A binder to this site on chorismate mutase from Rhodospirillaceae had to meet a chemically mixed, largely helical surface. Hydrophobic side chains, which favor burial, lay among charged ones, which are costly to strip of water without a partner.

Target: MTRPNTVSSYPAAKTARRCADMSEIRTEIDRLDRLIVPLLAERLNYVGQAAAYKPNRAEVVVHWRIEDVVTKVRALAVTENADPDTVERIYRGLIDASIAWEGRNYDRTRNDHR

Starting antibody Fv: VH: QVQLQESGPGLVKPSETLSLTCTVSGGSISSEDYGWGWIRQPPGKGLEWIGSIYHDGRTFYNPSLKSRVTISVDTSKNQFSLKMNSMTAADTAVYYCARLGFVPSDYYPFYASEYFDYWGQGTLVTVSS VL: QSALTQPPSVSGAPGQRVAISCTGSSAIFEVIGSFHWYQQLPRTAPKLLIYGDNKRPSGVPDRFSGSQSGTSASLVITGLQPEDEADYFCQSDYISYSPYVFGTGTKVTVL

Backbone model:
């Protein structure tokens, strides 16, 4: 005996289906995680590659450029019927972890050459 | 040598709008190398960033103040300005303008931190009925 | 806004060494930007003392030095002089969260 999805404070995403039980929900989340993790790995690879470079003035990221990224992902969240506040929180955490990863790669690159 | 000087009223009534101007001399406000910021300090207390503006007109504001703050630039007068609406007694403070420099990180090579290298002398703004 | 934590006061006799800590929160934020330090003499505007963790602007004596470790930083004053009696503020940024975060301030007293 299943319960229908009743009320959300935010519109459902364009591609999500209604699930009948927790087993179906877990299956869909596991499927999405198999898509997300390879994208994160690719993104982190590009961040890691940046550790080998000494950026010039035009390439240097200051805080307002991080805010530009956040603005873009909030707009994309709205387009995809996702809560922009939640997507922003996820992306700020992603950026924080990615910068930490860049720093570890920068140290490893210098130590390997020395 | 760059110098910054605040000007504006020292007394503002509650609910009214504060309007301050910072005049820059010895350097150009249009320089791509620098940003321009407003900071305040309530008497006997610490420093609070209000907002910043860059050569291209881009602005960023302290989230706690964003709904009532506007920063603008007048390149013909080499000035930038602060407007803050709906003033209350809690807004009584010394208001500083300052120039923002940046320095690339030794640890995060594509990130640069920003700092305030030159400050105006400050202007006390009292909010009183 | 999350503040950077500093001791409220430190003191030393002329010629001594004092150190001022500045500590960011590590509960949520993994990375923090460079630390900058400002000296505020009584009834004056803040003045840049150290930027980029350890860099001194022209005109700042070499008895002032700074360092960073993790989410914490330190300002050291050696050869303490009476004119060093002031408030000292650190400033940094929680890189992906909050720019322009100031420390709570430290009063240095010269005995």
């Amino acid at each position: 005996m299943t319960r229908p999805n009743t009320v959300s404070s935010y519109p459902a995403a364009k591609t999500a289906r209604r699930c009948a039980d927790m087993s179906e929900i877990r299956t869909e989340i596991d499927r999405l995680d198999r898509l997300i993790v390879p994208l994160l790995a690719e993104r982190l690879n590009y961040v890691g590659q940046a550790a080998a470079y000494k950026p010039n003035r035009a390439e240097v990221v200051v805080h307002w450029r991080i805010e530009d990224v956040v603005t873009k992902v909030r707009a994309l969240a709205v387009t995809e019927n996702a809560d922009p506040d939640t997507v922003e929180r996820i992306y700020r955490g992603l950026i924080d972890a990615s910068i930490a990863w860049e720093g570890r790669n920068y140290d490893r690159t210098r130590n390997d050459h020395r | 040598q760059v110098q910054l000087q605040e000007s504006g009223p020292g007394l503002v009534k509650p609910s009214e709008t504060l309007s301050l101007t910072c005049t820059v001399s010895g350097g150009s406000i249009s320089s791509e190398d620098y940003g321009w910021g407003w900071i305040r300090q309530p008497p006997g207390k610490g420093l609070e960033w209000i907002g910043s503006i860059y050569h291209d007109g881009r602005t960023f504001y302290n989230p706690s103040l964003k709904s009532r703050v506007t920063i603008s630039v007048d390149t013909s007068k080499n000035q930038f300005s602060l407007k803050m609406n709906s003033m209350t007694a809690a807004d009584t403070a010394v208001y500083y303008c300052a120039r923002l420099g940046f320095v690339p990180s030794d640890y995060y090579p594509f990130y640069a931190s920003e700092y305030f290298d030159y400050w105006g002398q400050g202007t006390l703004v009292t909010v009183s009925s | 806004q999350s503040a950077l934590t500093q001791p409220p006061s430190v003191s030393g006799a002329p010629g001594q060494r004092v150190a001022i800590s500045c500590t960011g929160s590590s509960a949520i934020f993994e990375v923090i930007g460079s630390f900058h330090w400002y000296q505020q003499l009584p009834r004056t505007a803040p003045k840049l003392l150290i930027y980029g963790d350890n860099k001194r602007p022209s005109g700042v004596p070499d008895r002032f030095s700074g360092s960073q470790s993790g989410t914490s930083a330190s300002l050291v004053i050696t050869g303490l002089q009476p004119e060093d009696e002031a408030d000292y503020f650190c400033q940094s940024d929680y890189i992906s969260y909050s720019p322009y975060v100031f420390g709570t301030g430290t009063k240095v007293t010269v005995l």

Every structure here was modeled, so each binding effect is a prediction rather than a measurement. Numbering runs sequentially along each chain. H: and L: mark the binder's heavy and light chains, and unprefixed residues belong to the target. Each trial was built on and compared with the reference, the best design up to that point, initially the starting Fv.

## Trial 1: Both chains

H:F60->D, H:D106->W, H:P109->T and L:E30->K came together. H:F60 had rested on W64 and E67, H:P109 on Y106 and L:E30 on A100, while H:D106 and L:E30 had made backbone hydrogen bonds with R110 and D96, respectively. Carrying these swaps, the binder was predicted to interact far more weakly than the reference. No reliable pose emerged, and no single swap could be blamed.

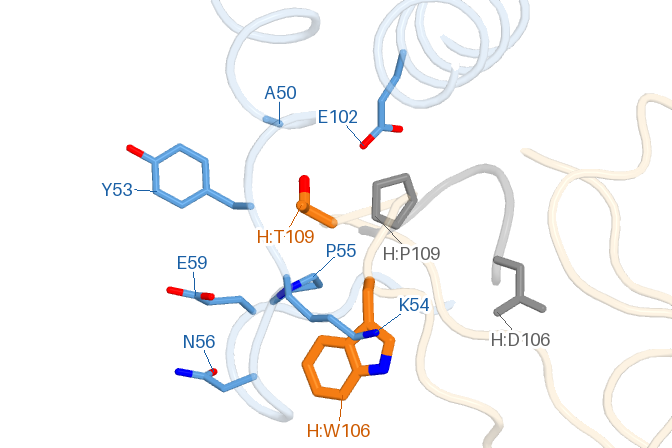
H:D106->W and H:P109->T, overlaid on the earlier pose near Y53, P55 and E102, with old side chains gray, new ones orange and target residues blue. The close-ups each come from a single predicted structure, whose polar contacts are dashed; the text follows the consensus of the predictions, so the two can differ.

## Trial 2: An aromatic hydroxyl

H:Y108->F removed the hydroxyl from a CDR-H3 ring lying against I99 and G103. Predicted binding worsened. The model could not place the variant confidently, and the old contacts offered no explanation.

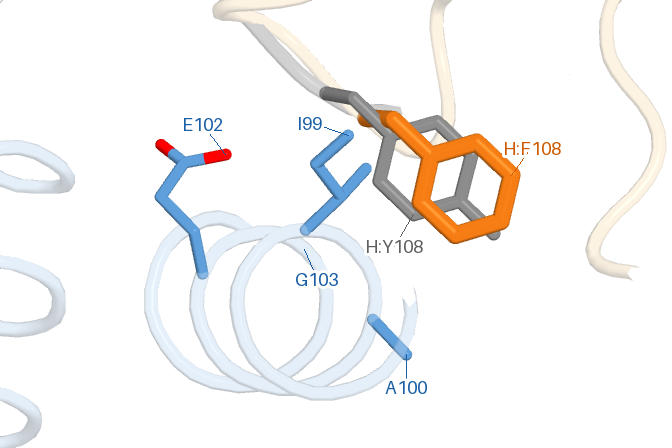
H:Y108->F beside I99 and G103.

## Trial 3: Four aromatic residues

The swaps were H:F60->V, H:Y107->F, H:F110->G and L:Y97->R. H:F60 had touched W64 and E67, and H:Y107 had grazed G103 and Y106. H:F110 had covered A50, Y53 and P55, and L:Y97 had lain along R92 and D96. Expected affinity fell below that of the reference. The pose was uncertain, and losing three packing rings was a plausible collective cause.

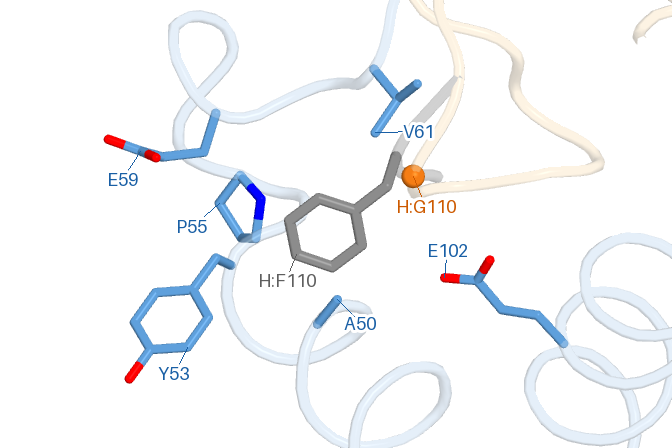
H:F110->G near A50, Y53 and P55.

## Trial 4: The CDR-L1 phenylalanine

L:F29->K replaced a ring that only brushed D96. Predicted affinity worsened greatly, and no dependable pose remained. So faint a contact could not explain this; perhaps the ring supported the loop itself.

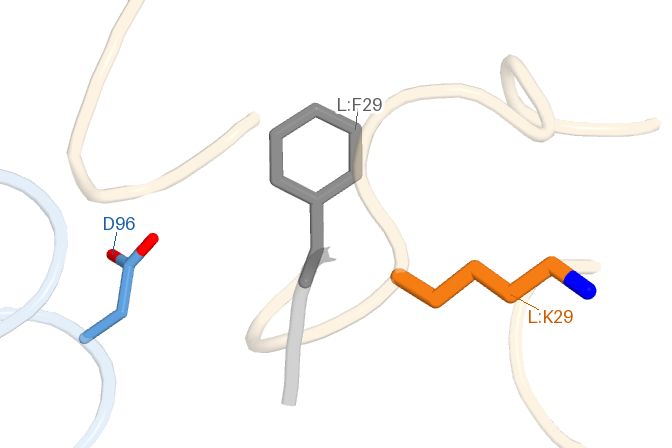
L:F29->K near D96.

## Trial 5: The CDR-L3 isoleucine

L:I95->K changed a residue that sat against I99 and made a backbone hydrogen bond with H63. The computed outlook was strongly negative. Although the geometry was unresolved, a charge probably suited this hydrophobic contact poorly.

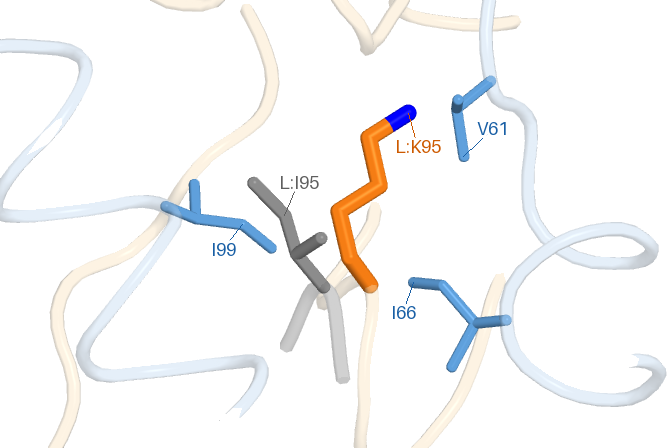
L:I95->K near V61, I66 and I99.

## Trial 6: Ring to branched chain

H:F110->I altered the residue that covered A50, Y53 and P55 and paired backbones with V61. The modeled interaction roughly matched that of the reference, which was retained. Isoleucine kept the V61 bond, contacted A50, A51 and E102, and made a backbone hydrogen bond with E102, while H:P109 reached A51. These gains apparently offset the lost ring contacts.

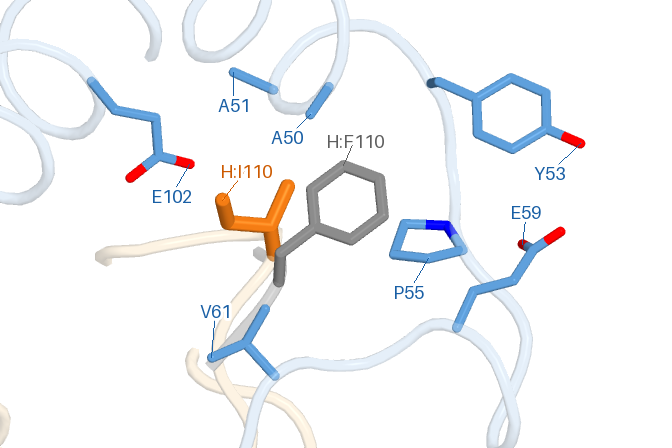
H:F110->I among A50, A51, V61 and E102.

## Trial 7: Both CDR3 loops

H:F102->D, H:D106->M, H:Y111->M and L:Y97->R were combined. H:F102 had leaned on R57, H:D106 had bonded with R110, H:Y111 had covered V61 and V62, and L:Y97 had touched R92 and D96 while bonding to the G93 backbone. Binding was predicted to worsen. No trustworthy pose resulted, and the individual effects were inseparable.

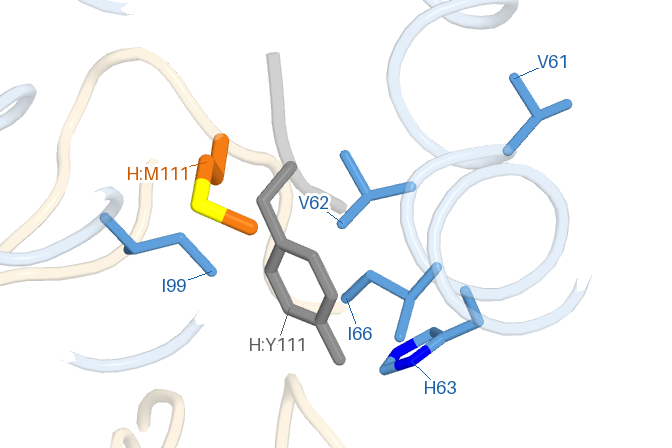
H:Y111->M near V61, V62 and I99.

## Trial 8: An acid in CDR-H3

H:Y108->E replaced the ring over I99 and G103. Predicted affinity stood far below that of the reference. The variant had no clear placement, but a carboxylate would probably lose its water on this nonpolar patch without finding a partner.

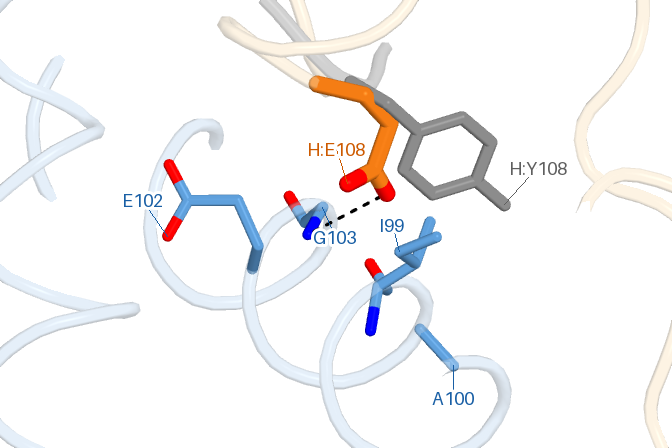
H:Y108->E near I99, G103 and E102.

## Trial 9: The CDR-H1 aspartate

H:D33->L changed the salt-bridge partner of R57. Computed affinity worsened, leaving the pose in doubt. Leucine cannot balance an arginine's charge, which was the likely cost.

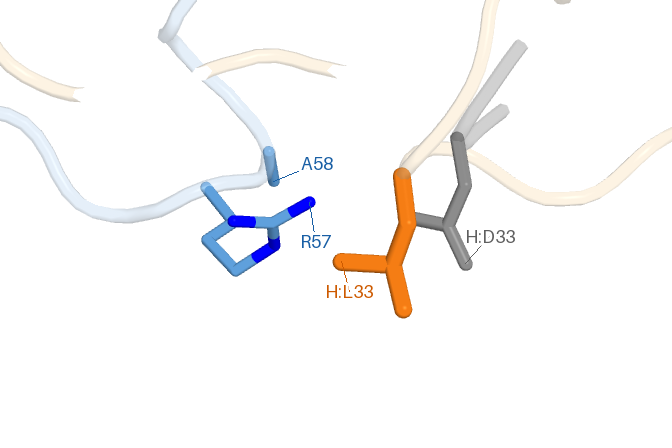
H:D33->L beside R57.

## Trial 10: A charge reversal

L:E30->R replaced an acid that touched A100 and lay near the like-charged D96, with which it made a backbone hydrogen bond. The predicted outlook was negative. No convincing pose appeared, and the contacts did not explain why removing an apparent repulsion failed to help.

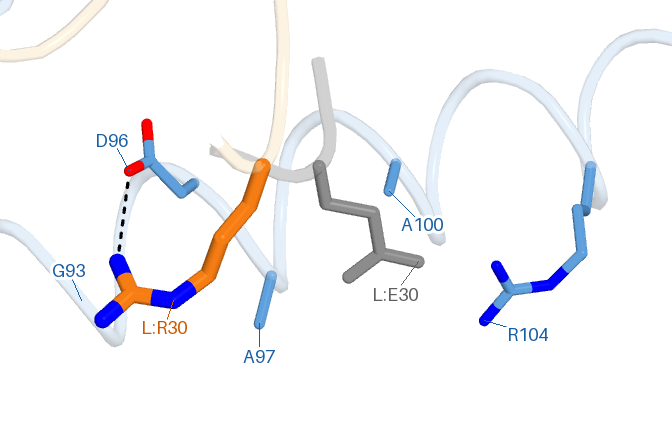
L:E30->R near D96, A100 and R104.

## Trial 11: Serine to lysine

L:S96->K changed a CDR-L3 residue nestled against I95 and D96, with a backbone hydrogen bond to R92. The modeled interaction was far weaker than that of the reference. The pose was unreliable, but lysine was probably too long for the space.

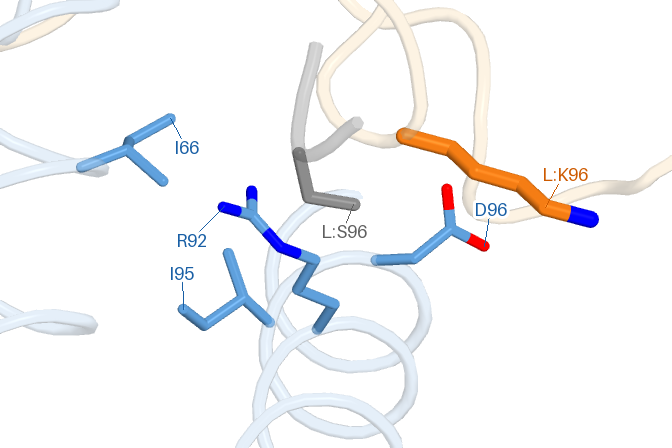
L:S96->K, overlaid on the earlier pose near R92, I95 and D96.

## Trial 12: Serine to threonine

L:S96->T added a methyl group to the same serine beside R92, I95 and D96. Predicted binding held, and the reference stayed. Threonine kept those contacts and hydrogen-bonded to D96, while H:D33 gained a backbone bond with R57. A small residue seemed to fit, though the extra bonds brought no clear benefit.

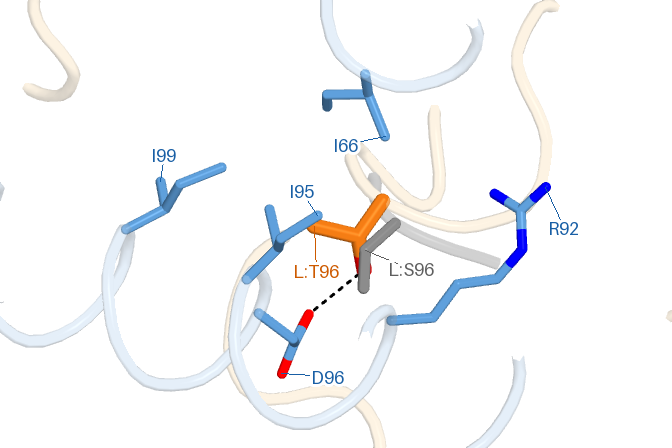
L:S96->T beside R92, I95 and D96.

## Trial 13: CDR-H2 and a CDR-H3 segment

The swaps were H:F60->E, H:F110->Y, H:Y111->L and H:A112->T. H:F60 had touched W64 and E67, H:F110 had covered A50, Y53 and P55, and H:Y111 had lain on V61 and V62. H:F110 and H:A112 had both paired backbones with V61. Expected affinity stood far below that of the reference, with no settled pose. Disturbing that pairing, or putting an acid beside E67, may have contributed.

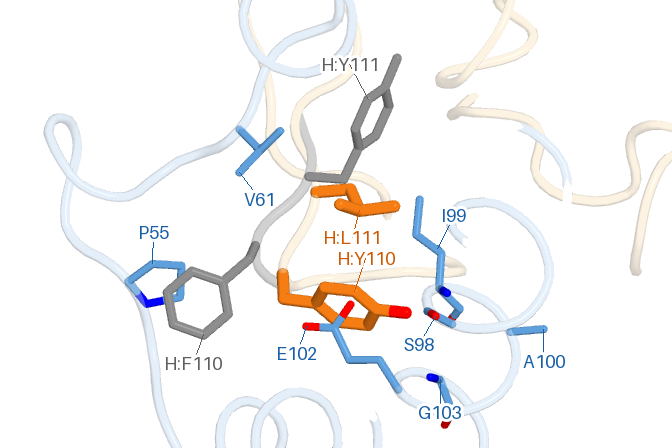
H:F110->Y and H:Y111->L, overlaid on the earlier pose near P55, V61 and I99.

## Trial 14: Four heavy-chain positions

H:D56->G, H:F60->L, H:G101->W and H:Y108->F came together. H:D56 and H:G101 had no persistent target contact, H:F60 had touched W64 and E67, and H:Y108 had covered I99 and G103. Predicted affinity improved, and this design became the reference.

H:W101 now lay against R57, H:L60 met H63 and E67, H:F108 kept the tyrosine's contacts, and H:G56 remained unengaged. H:D33 and H:F102 gained backbone bonds with R57, and H:F102 reached V60. Packing was lost between H:Y111 and V62, L:E30 and A100, and L:Y97 and D96. Tryptophan's broad ring suits an arginine and may have helped, but no swap could take individual credit, particularly as H:Y108->F alone had been unfavorable.

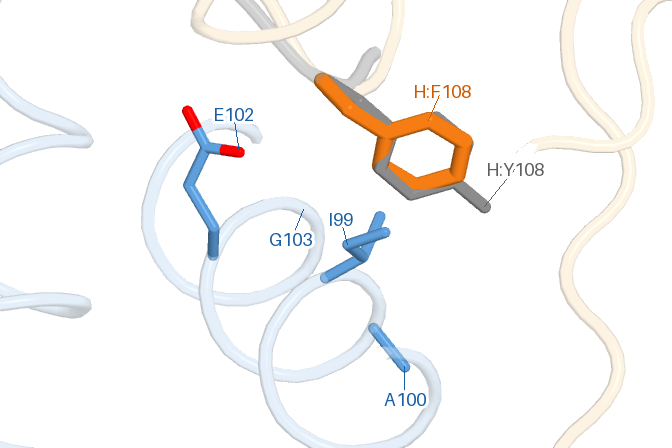
H:Y108->F beside I99, A100 and G103.

## Trial 15: Serine to alanine

L:S96->A removed the hydroxyl from a serine that, in this reference, touched and hydrogen-bonded to D96 and made a backbone bond with R92. The computed outlook was positive, and the swap was carried forward. Alanine kept the R92 bond and fitted against both I95 and D96. L:E30 and L:Y97 regained their packing, although H:F110 lost a backbone bond with E102. Given the lysine and threonine results, a compact fit seemed to matter more than a hydroxyl.

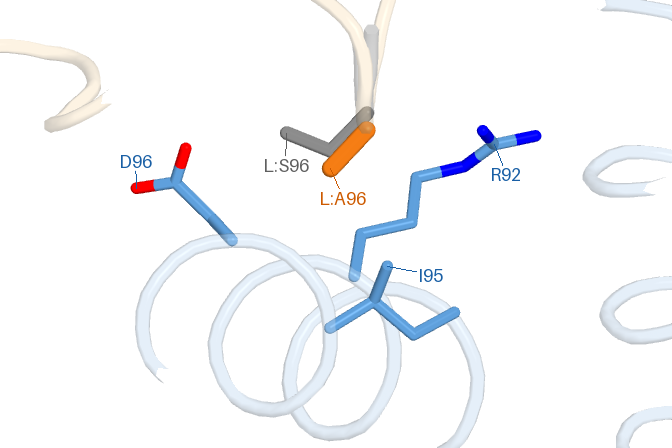
L:S96->A beside R92, I95 and D96.

## Trial 16: The CDR-L1 glycine

L:G33->S changed a residue with no lasting target contact. The predicted interaction was stronger than that of the reference, which this design replaced. Serine also stayed clear of the target. L:I95 gained a backbone bond with H63, while H:E114 and L:Y100 lost their packing there. The benefit was presumably indirect, perhaps because serine restricted the loop's flexibility.

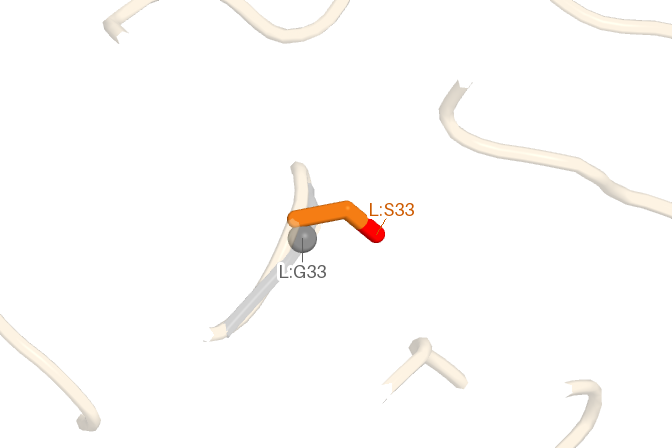
L:G33->S, with no target residue close enough to be drawn.

## Trial 17: A peripheral tyrosine

H:Y107->L replaced a ring that skimmed G103, Y106 and D107. Predicted binding held, and the reference was retained. Leucine only grazed G103, suggesting that the ring had contributed little.

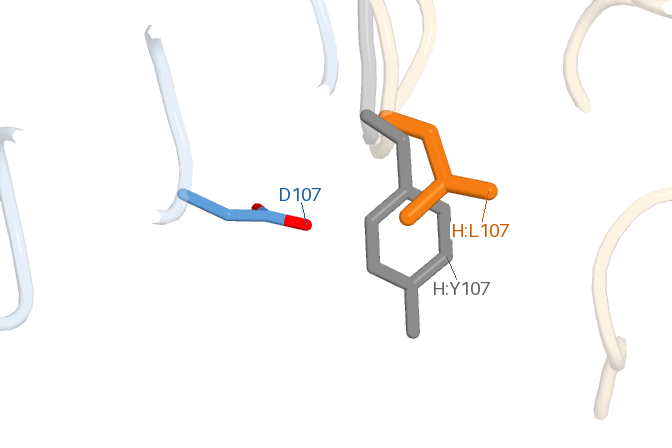
H:Y107->L near D107.

## What the predictions favored

The best design came from trial 16 and carried H:D56->G, H:F60->L, H:G101->W, H:Y108->F, L:S96->A and L:G33->S. It was predicted to bind far better than the starting Fv, with moderate confidence in its interface.

Final design: VH: QVQLQESGPGLVKPSETLSLTCTVSGGSISSEDYGWGWIRQPPGKGLEWIGSIYHGGRTLYNPSLKSRVTISVDTSKNQFSLKMNSMTAADTAVYYCARLWFVPSDYFPFYASEYFDYWGQGTLVTVSS VL: QSALTQPPSVSGAPGQRVAISCTGSSAIFEVISSFHWYQQLPRTAPKLLIYGDNKRPSGVPDRFSGSQSGTSASLVITGLQPEDEADYFCQSDYIAYSPYVFGTGTKVTVL

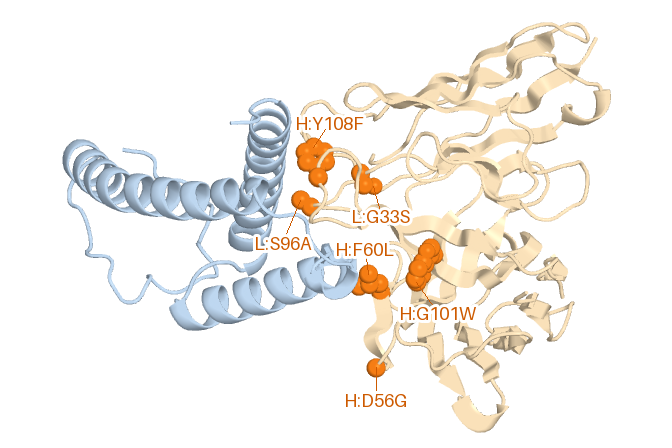
The final complex, with the target pale blue, the binder pale orange and side chains differing from the start as orange spheres.

In the models, CDR-H3 carried much of the interface. The predictions favored a ring at H:108 over I99 and G103, a bulky hydrophobe at H:110 near A50, and backbone pairing from H:110 and H:112 to V61. Aromatics at H:101 and H:102 met R57. In CDR-H2, H:Y54, H:R58 and H:L60 lay against W64, and H:R58 formed a salt bridge with D68. Most of these contacts were never tested singly.

On the light chain, the predictions favored a hydrophobe at L:95 against I99, a small residue at L:96, preferably alanine, and serine at L:33, with L:E30, L:V31 and L:Y97 gathered around D96. They argued against an acid at H:108, lysine at L:29, L:95 or L:96, arginine at L:30, and leucine in place of H:D33, although its salt bridge was absent from the final model. Near D96, close packing appeared more useful than an added opposite charge.